# Antibody substitutions at the surface of a LysR-type helix-turn-helix protein

The starting design was an antibody Fv modelled against a largely helical face of an HTH LysR-type domain-containing protein from unclassified Candidatus Hydrogenedentes. All structures and outcomes were computed, and none was tested experimentally.

Target sequence: MHLKVSVRIIDSKGRRVFGDGIAELLMLVEETGTIASAARSMNMAYSKAWKIIRNFERALGKKALHCEKGGRKKGSAILTPDAKRLLKTFISTRKNCISFVKKSEKSLLAYFKR

Starting design: VH: EVQLVESGGGVVQPGGSLRLSCAVSGFTDSTGQMHWVRQAPGKGLDWVSLITILLDNIYYADSVKGRFTISRDSSKNSLYLQMNSLRTEDTALYYCAKLIIEYTDDKTIYSMIWGQGTMVTVSS VL: DIQMTQSPSSLSASVGDRVTITCRASQSVLYSLNWYQQKPGKAPKLLIYVASNLQSGVPSRFSGSGSGTDFTLTISSLQPEDFATYYCQQSYDQRRTFGPGTKVDIK

Predicted starting complex, target first:
């Protein structure tokens, strides 16, 4: 038995604009080089992956991806500096939350029989 | 420095079971993936399974699906592979590997870190 | 299931030669193709990711090209330390399928 931490960024209407799912999608774009392959790796429809990214970009007010439209790597995508900076901060925040929760984990789980 | 150490290999009869472990040390909690990759003696690399760190999404090679189970314990910084219904063709050196993606200022650091492997021999 | 093939299966070359290894996928993997190097008795080492991106610390004599189904790893001037087996790996779908490998011997 253990505690699990999930960090989410929520807009004023209660909608999730960022979290572990969007973070994994963006990291898969970095690993695989395209939105299509990142979506496929998550067993996610291409149109859904794009919708998630566009909603995130709308909330961010900036692009999250640079998409290569022509030349050597047509159709490829990479994260923008703004998206990379957000991901760095998100990962660090999530790490700090996990570290804090671990300090209390023993005490909280003591109420549950193993 | 991130280091991976596999353990739990050995000799087992066909139909038997083994549980492999991979201890991760020298890292901060990061994102990415953890993998099992095997290599039969004198043969090529054969991808076995992965688990993603953020969502715990799990995927298997067709040759092991239904027989092998990947799992991790974030509290122990460990990756596991439960191998059931073992066959002679599962004989291989089993590597644990970790994909690390780190973002520093304007750069992406993309790294694949490997352990030394643990040998599994399935023979009668 | 995406199947990967490599050509040639083995080769011998002299120091300074230009070496070319090809990798073919059974269906398009777009740019989602990695190259690994493995020396005898050692764990694999990532050389190239996303078809053409050179991993940090990898000598610039290594390069990757291609997209879709056909990919090439090139060593512009073969060095003695390049004796190894080279594997391509697709990362397009959930599976991370490796090719069968190309063994490079130095004459």

Numbering is sequential along each chain. Antibody residues are marked heavy or light, and unmarked residues belong to the target.

Heavy CDR-H2 lay against Glu24, while heavy Tyr103 in CDR-H3 packed against Met27, Leu79 and the helix spanning Lys84 to Ile91. Both chains met at Glu31, which hydrogen-bonded to heavy Gln33 and formed a salt bridge with light Arg96. The light chain also covered Thr32 to Ser41 and the Lys73 loop.

## 1. Heavy L55G

In our computational screen, heavy L55G was predicted to weaken binding. This CDR-H2 leucine had packed against Asp20, Gly21 and Glu24, whereas glycine only grazed Glu24. Removing the side chain probably left this patch uncovered.

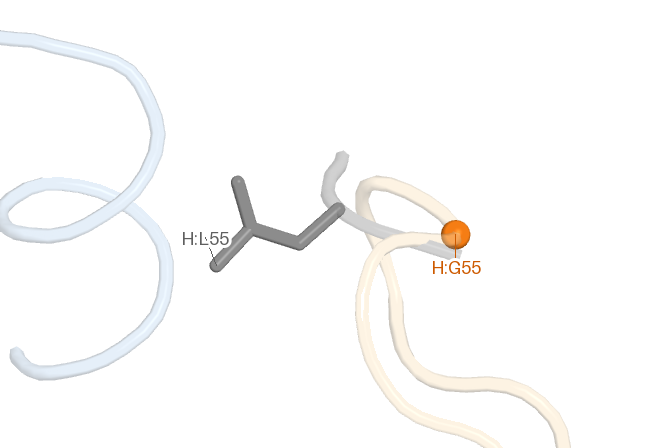
Heavy L55G, with the old side chain in gray and the new residue in orange; target residues, blue in the close-ups, are too distant to appear here. Dashes in these pictures mark polar contacts in a single prediction; a bond that most other predictions lack is treated as absent in the text.

## 2. Light S32H and S52A

The mutant carrying light S32H and S52A was predicted to roughly match the current lead in strength. Light His32 traded serine's hydrogen bonds to Thr32 and Ser37 for one to the Glu31 backbone. Light Ala52 gave up a hydrogen bond to Lys73 and packed against Arg72. These exchanges may have balanced out.

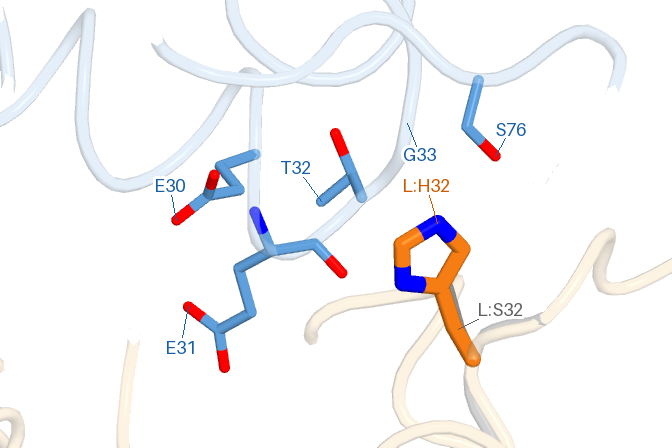
Light S32H beside target Glu31, Thr32 and Gly33.

## 3. Heavy T31V, Y103K and T108N with light R96S

Against the current lead, heavy T31V, Y103K and T108N with light R96S lost heavily on predicted binding. No reliable pose emerged. Plausible causes included a charged lysine on the aromatic packing site and removal of the arginine paired with Glu31.

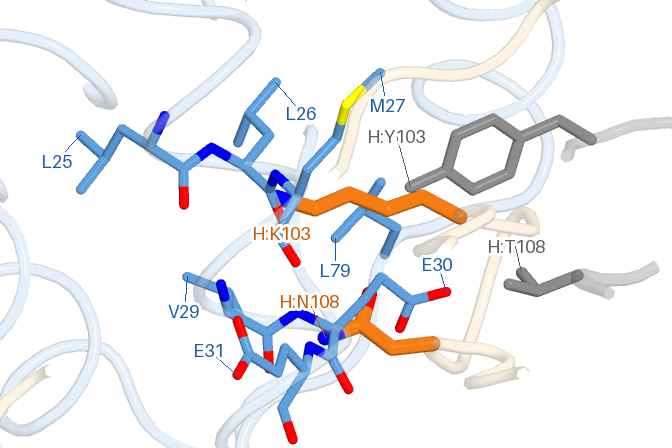
Heavy Y103K and T108N, overlaid on the earlier pose near target Met27, Glu30 and Leu79.

## 4. Heavy Q33E and I101L with light S91R and D93A

Heavy Q33E and I101L with light S91R and D93A were predicted to leave binding about unchanged. Heavy Glu33 replaced a hydrogen bond to Glu31 with a nearby like charge, and light Arg96 lost its salt bridge. Light Arg91 formed that bridge instead, possibly compensating. Heavy Leu101 shifted from Met27 to Glu31, and light Ala93 scarcely reached Arg40.

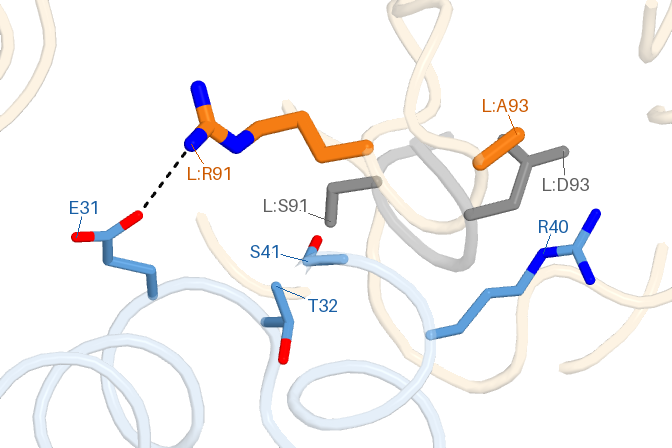
Light S91R and D93A near target Glu31, Arg40 and Ser41.

## 5. Heavy N57P, I101V and Y110W with light L30V

The interaction made with heavy N57P, I101V and Y110W and light L30V was modelled as weaker than the current lead's. Heavy Pro57 lost asparagine's hydrogen bond to Glu24, and the shorter heavy Val101 no longer reached Met27. Heavy Trp110 and light Val30 kept their predecessors' partners, Glu31 and Thr34. No single substitution could be blamed.

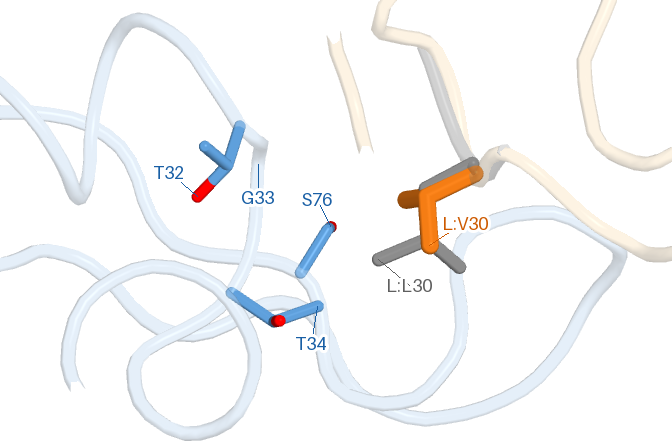
Light L30V beside target Thr32, Gly33 and Thr34.

## 6. Heavy I53Y, Y59N and I101W with light D93Y

Against the current lead, heavy I53Y, Y59N and I101W with light D93Y likely tied on predicted binding. Heavy Trp101 reached Leu87 and Ile91 as heavy Tyr103 lost them, suggesting that the rings competed for one surface. Heavy Asn59 lost the hydrogen bond to the Ser41 backbone, heavy Tyr53 stayed peripheral, and light Tyr93 still packed against Arg40.

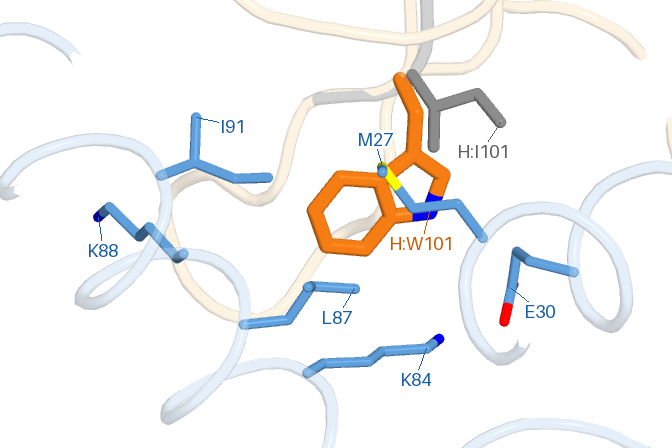
Heavy I101W among target Glu30, Lys84, Leu87 and Ile91.

## 7. Light V50T

In the screen, light V50T was predicted to reduce binding. Threonine retained valine's packing against Thr32 and Gly33, but this CDR-L2 position lost its backbone hydrogen bond to Lys73. Because the side chains are similar in shape, the hydroxyl may have been poorly suited to a nonpolar contact.

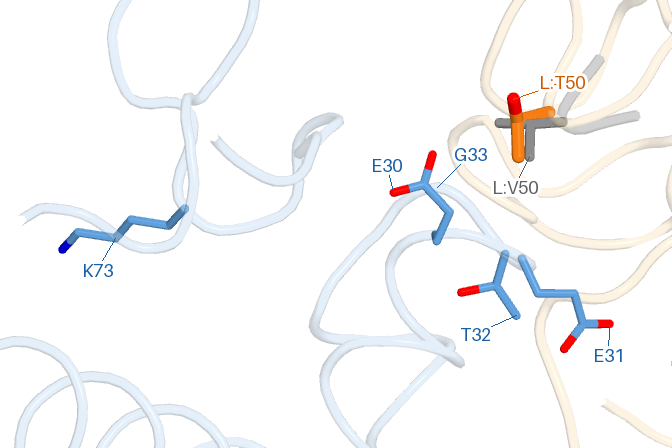
Light V50T near target Thr32, Gly33 and Lys73.

## 8. Heavy D29N, L54Q, Y59N and D106E

The mutant with heavy D29N, L54Q, Y59N and D106E fell below the current lead in predicted strength. Polar heavy Gln54 kept Glu24 and gained Met27 but lost leucine's packing against Ala23 and Arg94. Heavy Asn59 again lost the Ser41 bond, while heavy Asn29 and Glu106 made little or no contact. The light chain also loosened around Lys73 and Lys74, which may have contributed.

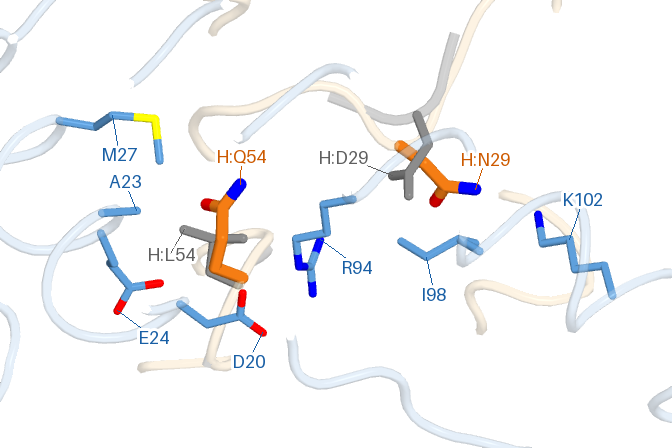
Heavy L54Q and D29N near target Ala23, Glu24, Arg94 and Ile98.

## 9. Heavy Y103R with light R96P

Against the current lead, heavy Y103R with light R96P fared far worse on predicted binding. The model could not place the antibody confidently. Heavy Arg103 would bring positive charge near Lys84 and Lys88, and light Pro96 could not pair with Glu31. Either might have been responsible.

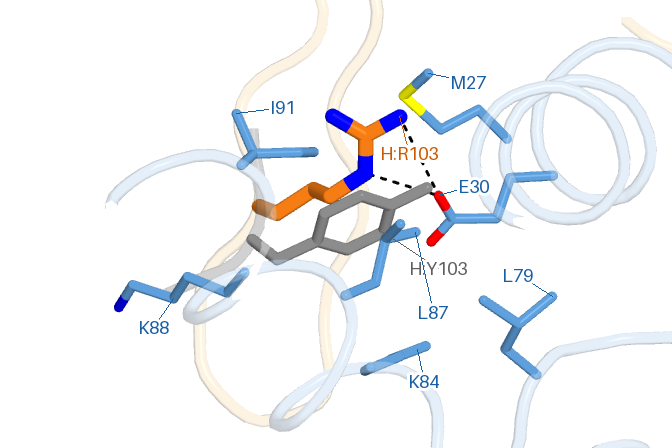
Heavy Y103R with target Met27, Lys84, Leu87 and Lys88.

## 10. Heavy D29L, T52D and L54I with light R96N

Heavy D29L, T52D and L54I with light R96N were predicted to weaken binding greatly. Again, no dependable pose resulted. Heavy Asp52 would put a negative charge where threonine had hydrogen-bonded to Glu24. All the severe losses involved replacing light Arg96, although it was never changed alone.

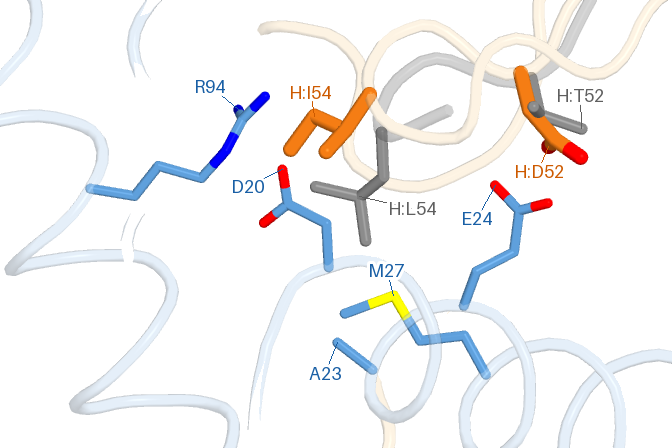
Heavy L54I and T52D, overlaid on the earlier pose near target Ala23, Glu24 and Arg94.

## 11. Heavy Y110I

The interaction made by the heavy Y110I mutant gained predicted strength, and it became the current lead. The CDR-H3 tyrosine had packed against Glu31, whereas isoleucine only brushed Glu30 and Glu31. The contacts did not explain the gain, though a smaller side chain may have eased crowding.

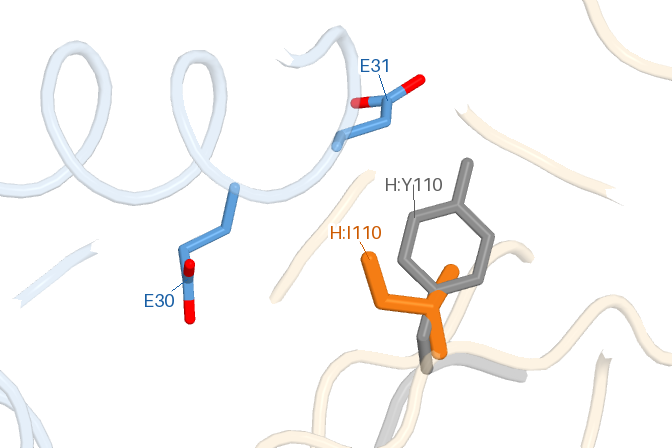
Heavy Y110I beside target Glu30 and Glu31.

## 12. Heavy T108S with light S32A

Against the current lead, heavy T108S with light S32A likely won on predicted binding, and both were carried forward. Heavy Ser108 kept the hydrogen bond to Glu30 but not that to Lys84. Light Ala32 shed serine's hydrogen bonds while still packing against Thr32. Elsewhere, light Tyr31 reached Thr34 and light Gln94 bonded to the Arg40 backbone, suggesting that the smaller residues let the loops settle.

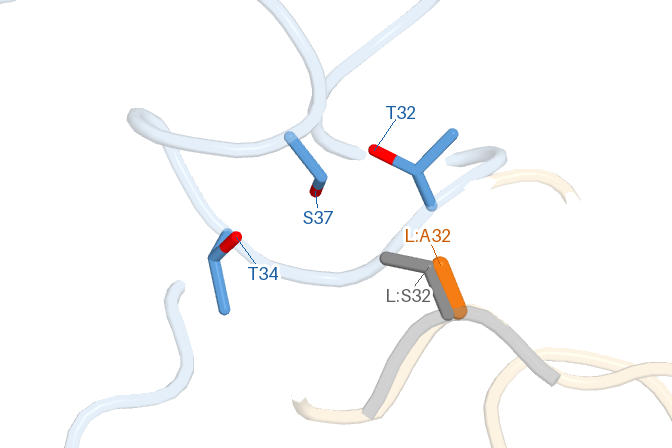
Light S32A near target Thr32, Thr34 and Ser37.

## 13. Heavy Y103F

In the screen, heavy Y103F left predicted binding essentially unchanged and was not adopted at this step. Phenylalanine kept tyrosine's packing against Met27, Lys84, Leu87, Lys88 and Ile91 and added Leu79. The hydroxyl therefore appeared dispensable.

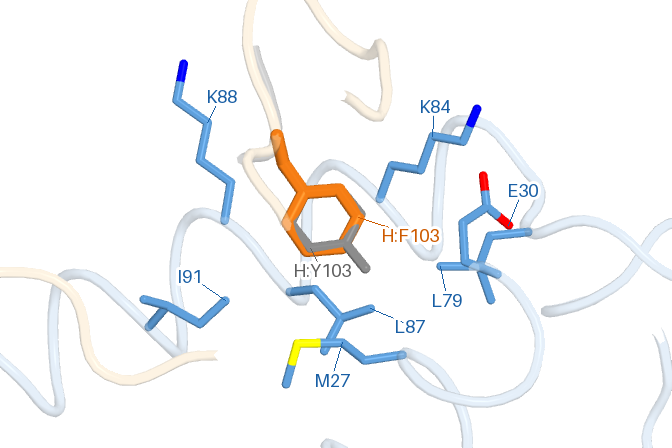
Heavy Y103F among target Met27, Leu79, Leu87 and Ile91.

## 14. Heavy G32L, D56G and Y103F with light R95P

The mutant carrying heavy G32L, D56G and Y103F with light R95P was predicted to bind more strongly than the current lead, and replaced it. Heavy Leu32 packed against Met27 and Glu31, which glycine had left largely untouched, while heavy Thr31 and Phe103 withdrew from Met27 and Ile91. Heavy Gly56 and light Pro95 made no steady contact but may have reshaped their loops, and light Asp93 gained a salt bridge with Arg40. The benefit could not be assigned to one substitution.

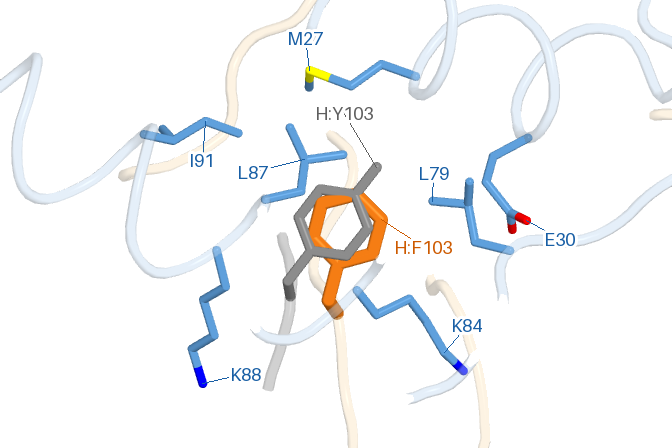
Heavy Y103F among target Leu79, Lys84, Leu87 and Lys88.

## What the predictions favored

The best design carried heavy G32L, D56G, Y103F, T108S and Y110I with light S32A and R95P. Its interface was confidently modelled, and its predicted binding far exceeded that of the start.

Final design: VH: EVQLVESGGGVVQPGGSLRLSCAVSGFTDSTLQMHWVRQAPGKGLDWVSLITILLGNIYYADSVKGRFTISRDSSKNSLYLQMNSLRTEDTALYYCAKLIIEFTDDKSIISMIWGQGTMVTVSS VL: DIQMTQSPSSLSASVGDRVTITCRASQSVLYALNWYQQKPGKAPKLLIYVASNLQSGVPSRFSGSGSGTDFTLTISSLQPEDFATYYCQQSYDQPRTFGPGTKVDIK

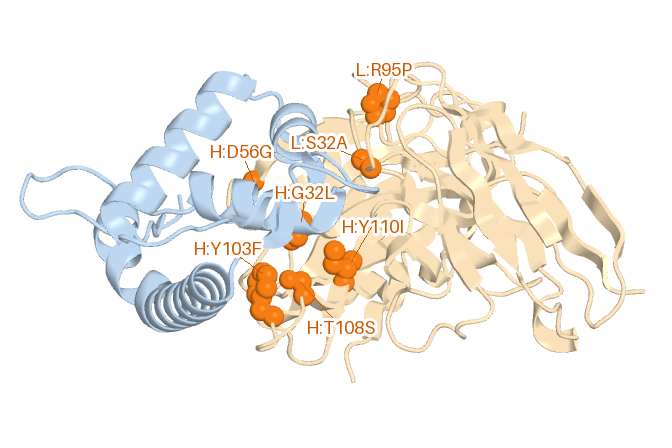
The final complex, with the target in pale blue, the antibody in pale orange and substituted side chains as orange spheres.

The predictions favored a positive partner for Glu31, supplied by light Arg96, and neutral hydrogen-bond donors at heavy 33, 52 and 108 for Glu31, Glu24 and Glu30. They also favored nonpolar packing: leucines at heavy 54 and 55 near Glu24, an aromatic ring at heavy 103 against Leu87 and its flanking lysines, and valine at light 50 over Thr32 and Gly33. Isoleucine outperformed tyrosine at heavy 110. Leucine at heavy 32 and small residues at heavy 108 and light 32 were supported only in combination.

Glycine at heavy 55 and threonine at light 50 were each disfavored alone. The combined mutants also argued against positive charge at heavy 103, an acid at heavy 52, and leaving Glu31 without its arginine.